Biochemist: The site on UPF0235 protein BJI67_14490, from Acidihalobacter, mixes arginines and leucines on its strands, with aspartates in the loops nearby. How does an antibody meet a surface that is both charged and greasy?

The target sequence: MDDATPDSSPCRRRGNDLLLAVRVQPRASRAKLGEVTNGRLRIYLSAPPTDGQANAQLIELVAKAFGTAKTRVQLLRGGQSRDKDLLIGAPTRLPSSLSDTAE

The starting antibody Fv: VH: QVQLVESGGGVVQPGRSLRLSCAASGFTVSKYHMHWVRQTPDRGLEWVAIIFHSGDVTFYADSVKGRFTISRDNYKNTLYLQMNSLRAEDTAVYFCARALNPYSIWDYIAYWGQGTLVTVSS VL: DIQMTQSPSTLSASVGDRVTITCRASQSVYRFLAWYQQKPGKAPKLLIYKASKLHTGVPSRFSGSGSGTEFTLTISGLQPDDFVTYYCLQDYNGDTFGQGTKVEIK

Predicted structure:
């Protein structure tokens, strides 16, 4: 029931969908999810930050991590920015970095 | 200054349709999440629908899903609510409203129009 | 859906009083909570967002606090224009208003 960081949550819900704030770090050695910092989930990407490549890797990583199809992950804002906002359609799980026991 | 002016309310029979309009001035509608919220004396304020600044994401209250459609015309700077299959419980004052900040998915309903009355009765 | 319960439903007070209105969420909404004031026949006006931040132009006698499931709006030194209705709104999961609290002159 309790949340240790109540005003720093990187996600908010709309029905079965999840809105997620991320900060990408490109040119990492491998793609992975990181920690929540300043209300954003850090996501490491190995793809270059050029048009489309990093965003495509981001969508694929998020779809896998949240258990949904790539076509159900939409980039709402931040196509050229490290700060990005995503809509995740009908996720079936939450990654451990976002999990509390209650949700 | 931010202004929102609703129109299109009126008296209609159950099962009929009505389209509400919300003319916006002082800001660009496509920069903000835009909302419809309705109010009755017995149920208070009820959120109805949102259209995201991107324009291709919408959500609806369960009570209106499949019957109402939120949309906008960026050229006219106008928000719409198409209300089909109206029921008596849809009788309310309908407000259009704008989110506090542009482009943010974490934002609050901040600026409201004065509302337009929709009455659904036989 | 998240349920929002305000208390009290009606509150009687005098000019100059300090009053507190409570809003309880059925599950945590973190700090995604706003407070609105509504005068009869008018649209709601945003007072407080993110649980405790004053919206531009709102007098400092209004304050908000809380996180998670319990939130309060405090009005320190009620003025004649404050005897109106107040609503909370959560926007963590969808948008849900409380049922309102009417502040009446004693």
């Amino acid at each position: 029931m309790d949340d240790a960081t109540p005003d720093s949550s990187p996600c908010r819900r709309r029905g079965n969908d999840l809105l997620l704030a991320v900060r990408v770090q490109p040119r990492a050695s491998r793609a992975k999810l990181g920690e929540v910092t300043n209300g954003r989930l850090r996501i490491y990407l190995s793809a270059p930050p050029t048009d489309g490549q990093a965003n495509a890797q981001l969508i694929e990583l998020v779809a896998k991590a949240f258990g949904t199809a790539k076509t159900r992950v939409q980039l709402l804002r931040g196509g050229q920015s490290r700060d990005k906002d995503l809509l995740i359609g009908a996720p079936t799980r939450l990654p451990s970095s976002l999990s509390d026991t209650a949700e | 200054q931010v202004q929102l002016v609703e129109s299109g309310g009126g008296v209609v029979q159950p099962g009929r349709s009505l389209r509400l309009s919300c003319a916006a001035s002082g800001f660009t509608v496509s920069k903000y999440h835009m909302h419809w919220v309705r109010q009755t004396p017995d149920r208070g304020l009820e959120w109805v629908a949102i259209i995201f600044h991107s324009g291709d994401v919408t959500f609806y209250a369960d009570s209106v899903k499949g019957r109402f459609t939120i949309s906008r015309d960026n050229y006219k700077n106008t928000l719409y609510l198409q209300m089909n299959s109206l029921r008596a419980e849809d009788t309310a004052v309908y407000f259009c409203a704008r989110a506090l900040n542009p482009y943010s998915i974490w934002d609050y309903i901040a600026y409201w129009g004065q509302g337009t009355l929709v009455t659904v009765s036989s | 859906d998240i349920q929002m319960t305000q208390s009290p439903s009606t509150l009687s007070a005098s000019v100059g009083d300090r009053v507190t209105i409570t809003c309880r969420a059925s599950q945590s909404v973190y700090r995604f909570l706003a407070w609105y004031q509504q005068k009869p026949g008018k649209a709601p006006k945003l007072l407080i967002y993110k649980a405790s931040k004053l919206h531009t132009g709102v007098p400092s006698r209004f304050s908000g606090s809380g996180s998670g499931t319990e939130f309060t709006l405090t009005i320190s030194g009620l003025q004649p224009d404050d005897f109106v209705t107040y609503y909370c709104l959560q926007d963590y999961n969808g948008d849900t208003f409380g049922q309102g609290t009417k502040v009446e002159i004693k």

Structural biologist: Every structure and binding outcome here is a computer prediction, and none is a measurement. HC and LC mark the antibody's heavy and light chains, each numbered sequentially, and residues without a chain label belong to the target.

Biochemist: LC Tyr92, in CDR-L3, rests against target Arg12 and shares a backbone hydrogen bond with Arg13. What does LC Tyr92Ser do?

Structural biologist: It is predicted to bind worse than the starting design. The backbone bond survives, but the pose shifts: HC Trp106 leaves Pro10 and Ala21, while HC Asp107 gains salt bridges to Arg12 and Arg14. Serine loses the packing against Arg12 and may be too short to support this loop against the target.

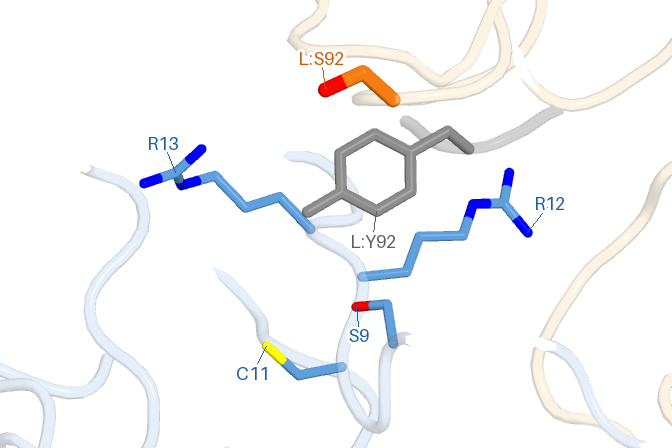
LC Tyr92Ser near target Cys11, Arg12 and Arg13, with the old side chain gray, the new one orange and target residues blue. Each close-up shows one of several predicted models, with close polar atoms joined by dashes; the text counts only contacts that most of the models share.

Biochemist: HC Ser104, in CDR-H3, has no consistent partner on the target. What about HC Ser104Tyr?

Structural biologist: That is expected to hurt. The variant cannot be placed reliably, so contacts offer no explanation. A large ring may simply not fit this part of the loop.

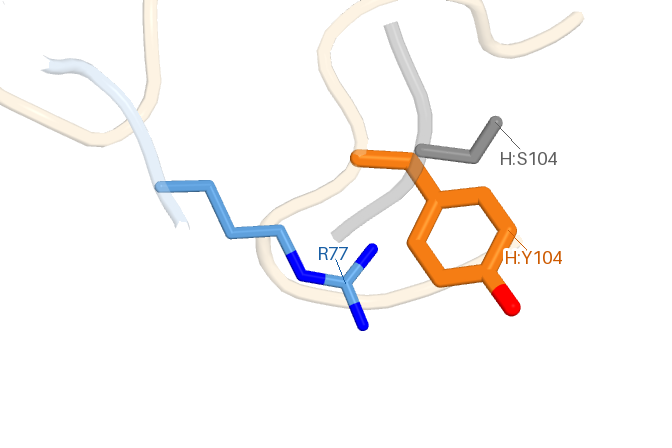
HC Ser104Tyr, shown with target Arg77.

Biochemist: LC Tyr30, in CDR-L1, lies against Asp3. How does LC Tyr30Leu fare?

Structural biologist: Predicted binding is about the same, so tyrosine stays. Leucine only grazes Glu103. LC Asp91 loses its salt bridge to Arg12, while HC Asp107 gains bridges to Arg12 and Arg14. The ring's contact with Asp3 seems dispensable.

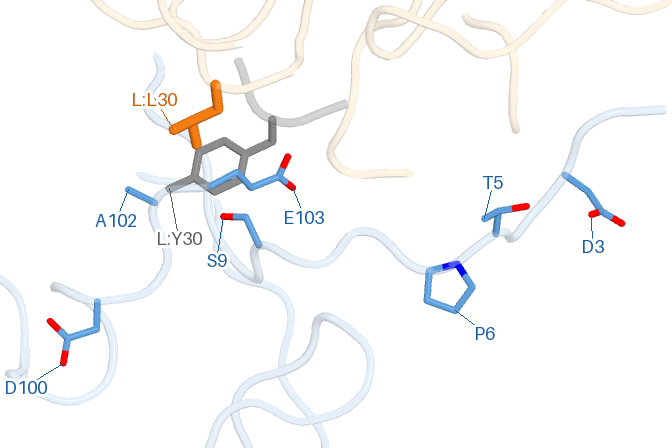
LC Tyr30Leu among target residues including Asp3, Ala102 and Glu103.

Biochemist: HC Phe59, in CDR-H2, presses against Arg14. What happens with HC Phe59Met?

Structural biologist: The variant is far less likely to bind, by the model, and has no dependable pose. An aromatic face can hold arginine's flat, charged end through a cation-pi interaction. Methionine is hydrophobic too, but it lacks that face, which may account for the loss.

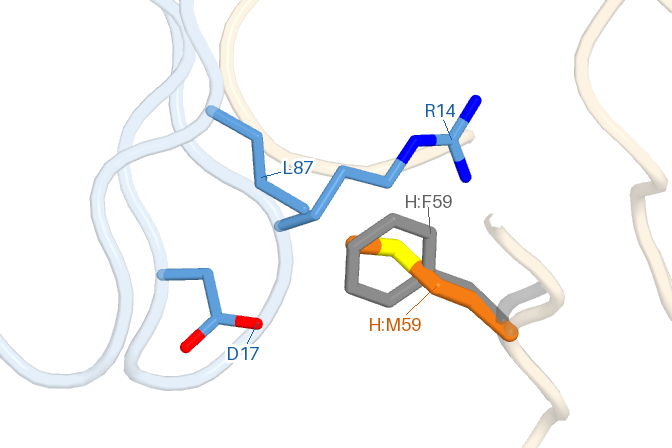
HC Phe59Met laid onto the earlier design's pose, with target Arg14, Asp17 and Leu87.

Biochemist: Back at LC Tyr30 and its contact with Asp3, what does LC Tyr30Ile give?

Structural biologist: It is computed to be neutral and is not kept. Isoleucine settles against Ala102 and Glu103, at the other end of the target's sequence. This position appears able to trade partners at little cost.

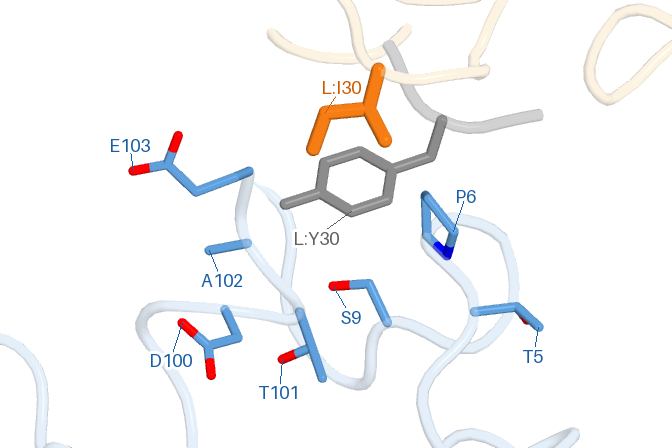
LC Tyr30Ile among target residues including Ser9, Ala102 and Glu103.

Biochemist: HC Asp107, in CDR-H3, only just reaches Arg12. What comes of lengthening it with HC Asp107Glu?

Structural biologist: Expected binding hardly changes, so aspartate stays. Glutamate lies against Arg12 and forms salt bridges with it and Arg14. But the pose shifts, HC Ile50 comes off Arg14, and HC Trp106 leaves Pro10 and Ala21. The added charge pairing may only offset the lost packing.

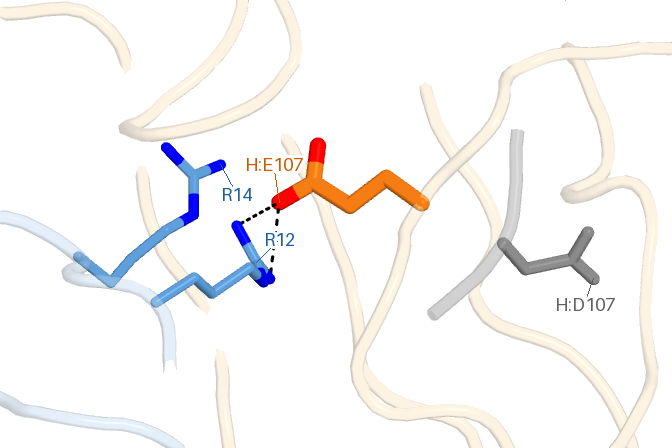
HC Asp107Glu with target Arg12 and Arg14.

Biochemist: LC Asn93, in CDR-L3, sits against Arg13. And LC Asn93Pro?

Structural biologist: It is computed to be strongly unfavorable, with no trustworthy pose to inspect. In the starting design, both neighbors, LC Tyr92 and LC Gly94, make backbone hydrogen bonds with Arg13. Proline restricts the backbone and has no amide hydrogen, so it plausibly distorts that pairing.

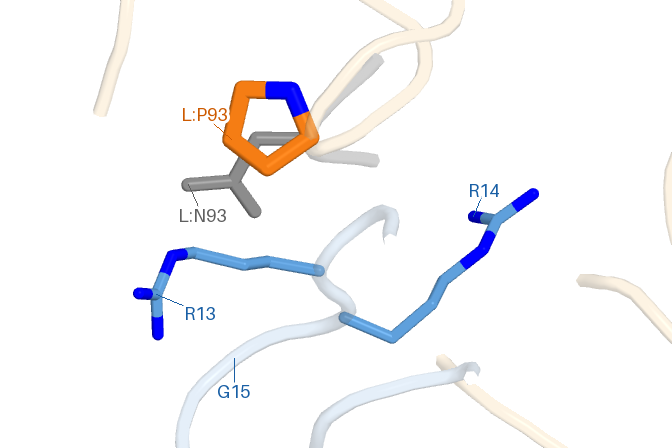
LC Asn93Pro laid onto the earlier design's pose, with target Arg13, Arg14 and Gly15.

Biochemist: LC Asp91, in the same loop, holds Arg12 by packing, a salt bridge and a hydrogen bond from its backbone. What does LC Asp91Val do?

Structural biologist: It is predicted to bind about equally well and is not adopted. Valine scarcely meets Arg12, but in a shifted pose LC Lys53 pairs with Asp3 and LC Tyr30 reaches Ala102. Those gains may compensate, so even a well-connected residue can be replaceable.

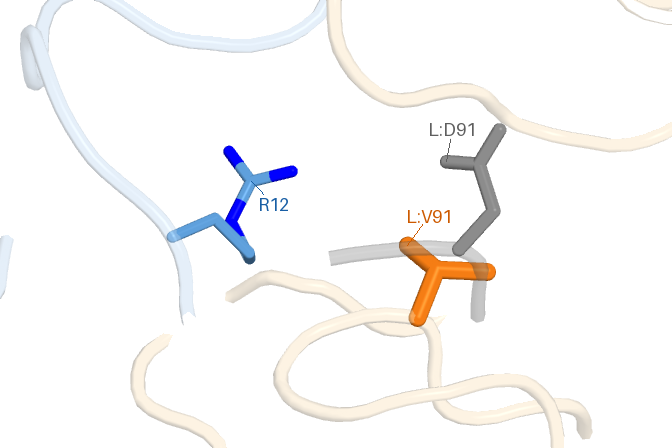
LC Asp91Val with target Arg12.

Biochemist: HC Tyr103, in CDR-H3, leans on Arg77. How about HC Tyr103Ile?

Structural biologist: This variant is predicted to bind better and becomes the best design so far. Isoleucine leans on Arg77 too, and nothing else changes, so the contacts do not explain the gain. Perhaps the loop sits more easily with less bulk here.

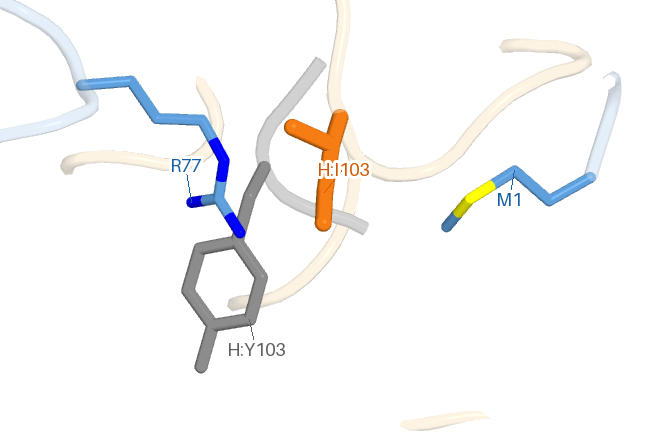
HC Tyr103Ile with target Met1 and Arg77.

Biochemist: With HC Ile103 in place, LC Tyr92 still meets Arg12 and the backbone of Arg13. What does LC Tyr92Asn do?

Structural biologist: It is expected to give a weaker binder. Asparagine only brushes those arginines, and the backbone bond with Arg13 is gone. Like serine, it may lack the reach to steady this stretch of CDR-L3.

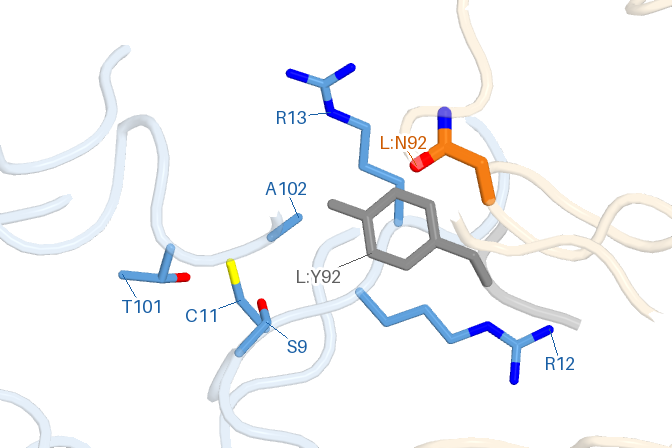
LC Tyr92Asn among target residues including Cys11, Arg12 and Arg13.

Biochemist: HC Ile50, in CDR-H2, sits against Arg14. What about HC Ile50Met?

Structural biologist: That is computed to be unfavorable. Methionine hardly contacts Arg14, and hydrogen bonds from HC Asp56 to Gln74 and from the HC Ile105 backbone to Arg12 disappear, although the light chain gains others. Isoleucine's compact, branched shape may support Arg14 better than a flexible chain does.

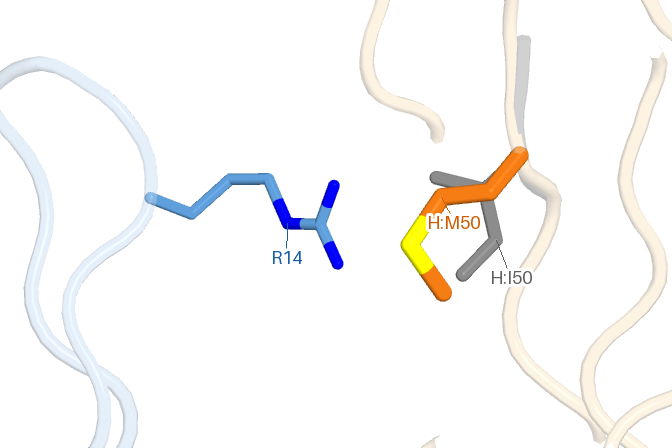
HC Ile50Met with target Arg14.

Biochemist: And LC Tyr92Gln, again replacing the tyrosine beside Arg12 and Arg13?

Structural biologist: It is more likely to bind, by the model, and joins HC Ile103 in the best design so far. Glutamine keeps the backbone bond with Arg13. HC His53 now meets Leu76, HC Ile105 packs against Arg12, and the HC Ser104 backbone bonds to Asp85, while some packing is lost, including that of HC Ile103 with Arg77. Glutamine reaches farther than serine or asparagine, which may let it support the loop without a ring.

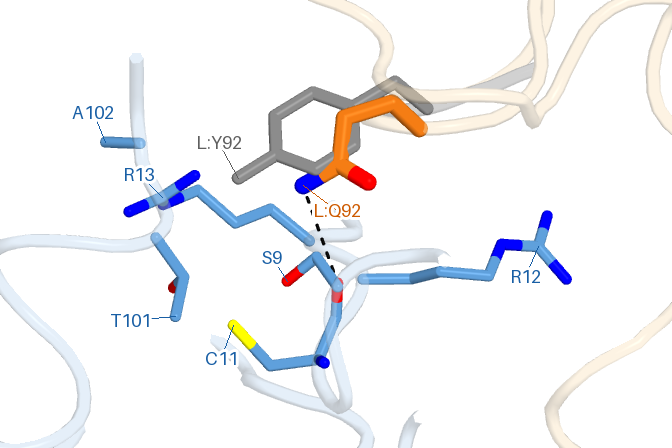
LC Tyr92Gln among target residues including Cys11, Arg12 and Arg13.

Biochemist: LC Ser28, in CDR-L1, makes only glancing contact with Ala102. What does LC Ser28Gly change?

Structural biologist: It is expected neither to help nor to hurt, and serine stays. Glycine has no lasting target contact, and the HC Ser104 bond to Asp85 drops out. Neither that bond nor the LC Ser28 side chain seems to contribute much.

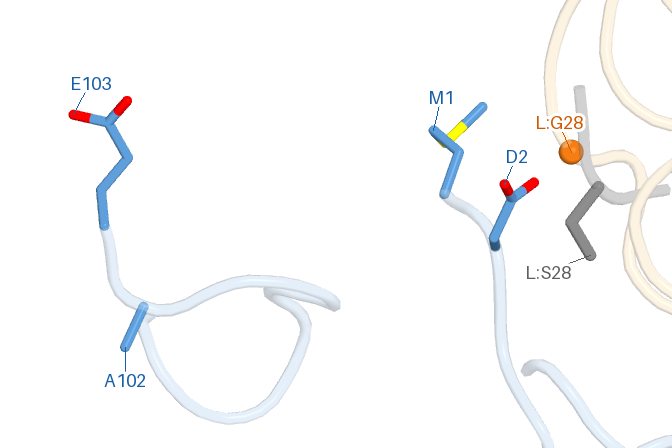
LC Ser28Gly with target Met1, Asp2, Ala102 and Glu103.

Biochemist: Nearby, LC Arg31 forms a salt bridge with Asp7. How does LC Arg31Leu fare?

Structural biologist: It is predicted to bind worse. Leucine merely skims Asp7, and HC His53 loses its hold on Leu76, though HC Trp106 gains contact with Cys11 and Arg12. A positive charge probably suits the target's acidic N-terminal stretch better than a hydrocarbon does.

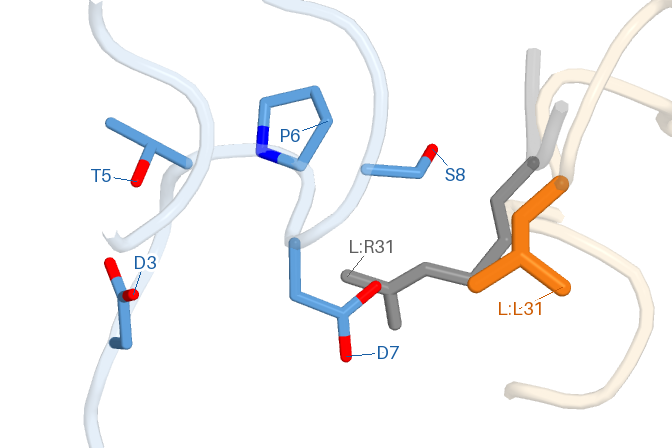
LC Arg31Leu among target residues including Asp3, Pro6 and Asp7.

Biochemist: In the best design so far, LC Tyr30 lies against Ser9 and Thr101 and hydrogen-bonds to the Thr101 backbone. What about LC Tyr30His?

Structural biologist: It is about as likely to bind, by the model, so tyrosine remains. Histidine reproduces those contacts, as a polar ring can. Since leucine and isoleucine are tolerated too, the position probably asks little of its side chain.

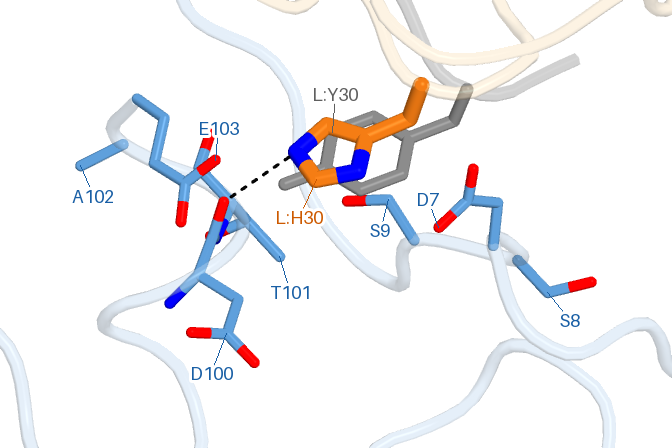
LC Tyr30His among target residues including Asp7, Ser9 and Thr101.

Biochemist: HC Ile103 now only grazes Arg77 and Asp85. What happens with HC Ile103Gly?

Structural biologist: The variant is expected to be a stronger binder and becomes the best design so far. Glycine grazes the same residues, and some contacts elsewhere vanish, including a salt bridge from HC Asp107 to Arg14, so contacts do not account for the result. The progression from tyrosine to isoleucine to glycine suggests that CDR-H3 benefits from less bulk or more backbone freedom here.

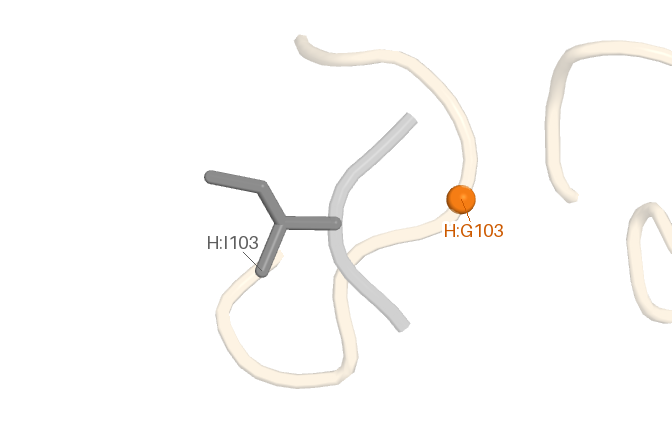
HC Ile103Gly, with the old binder laid onto the new pose and no target residue close enough to draw.

Biochemist: LC Asp95, in CDR-L3, has a salt bridge with Arg14. What does LC Asp95Phe do?

Structural biologist: It is computed to be roughly neutral and is not carried forward. The ring lies against Arg14, HC Ile50 loses contact with that arginine, and the LC Asp91 backbone switches its hydrogen bond from Arg12 to Arg14. Aromatic packing may stand in for the charge pair.

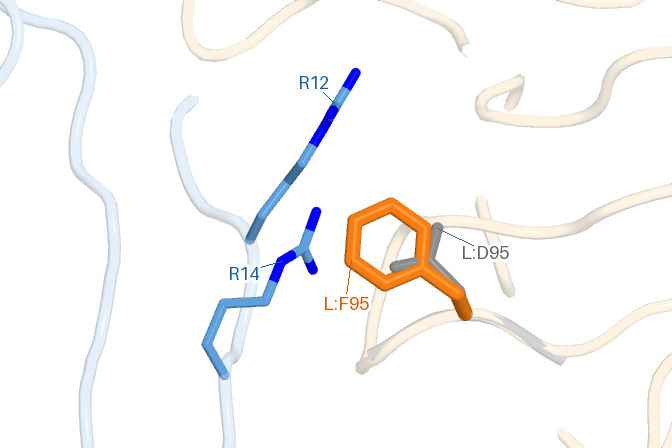
LC Asp95Phe with target Arg12 and Arg14.

Biochemist: HC Ile50 still rests on Arg14 in the best design so far. What about HC Ile50Gln?

Structural biologist: That substitution is expected to hurt. Glutamine makes only faint contact with Arg14. The backbones of LC Asp91 and LC Gly94 gain bonds to that arginine, but HC His53 stops packing against Leu76 and HC Pro102 loses its backbone bond to Arg77. As with methionine, a flexible chain seems a poor replacement for isoleucine's shape.

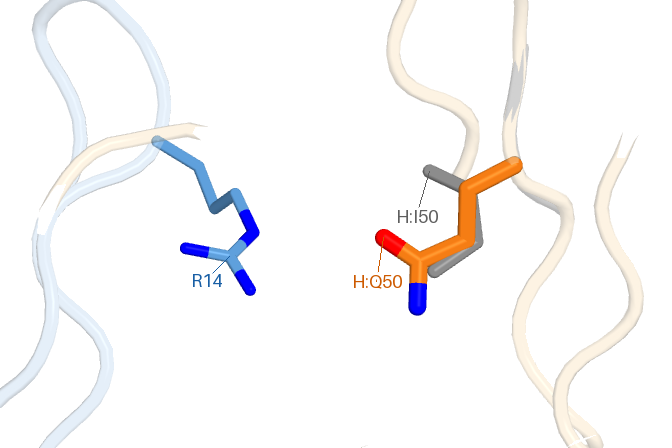
HC Ile50Gln with target Arg14.

Biochemist: Which design comes out best overall?

Structural biologist: It is the one carrying HC Tyr103Gly + LC Tyr92Gln. It is predicted to bind far better than the start, though confidence in its modelled interface is only moderate.

Its sequence: VH: QVQLVESGGGVVQPGRSLRLSCAASGFTVSKYHMHWVRQTPDRGLEWVAIIFHSGDVTFYADSVKGRFTISRDNYKNTLYLQMNSLRAEDTAVYFCARALNPGSIWDYIAYWGQGTLVTVSS VL: DIQMTQSPSTLSASVGDRVTITCRASQSVYRFLAWYQQKPGKAPKLLIYKASKLHTGVPSRFSGSGSGTEFTLTISGLQPDDFVTYYCLQDQNGDTFGQGTKVEIK

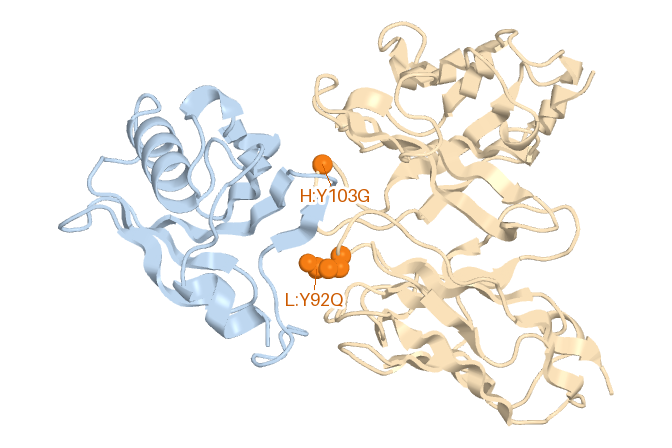
The whole final complex, with the target pale blue, the binder pale orange and the side chains that differ from the start as orange spheres.

Biochemist: So what does this target want from a binder?

Structural biologist: The predictions favor a close fit around the strand from Arg12 to Arg14. CDR-L3 pairs with the backbone of Arg13 through LC Gln92 and LC Gly94, with LC Asn93 between them. Glutamine is the preferred residue among those tried at LC 92, and in the final model it also bonds to the Cys11 backbone. Arg14 is best met by an aromatic ring at HC 59 and branched isoleucine at HC 50.

Beyond that strand, they favor a positive charge at LC 31, facing the acidic N-terminal stretch, and glycine at HC 103. HC Phe52, HC Val57, HC Ile105 and HC Trp106 cover the hydrophobic patch of Leu19, Leu20, Ala21, Leu76 and Leu87, though no variant tests them.

The predictions argue against proline at LC 93, short polar side chains at LC 92, methionine at HC 59, flexible replacements at HC 50, leucine at LC 31 and tyrosine at HC 104. LC 28 and LC 30 look tolerant. Substitutions that add or remove salt bridges to the arginines at HC 107, LC 91 and LC 95 change predicted binding little, which suggests that shape and backbone pairing matter more on this strand than any one charge pair.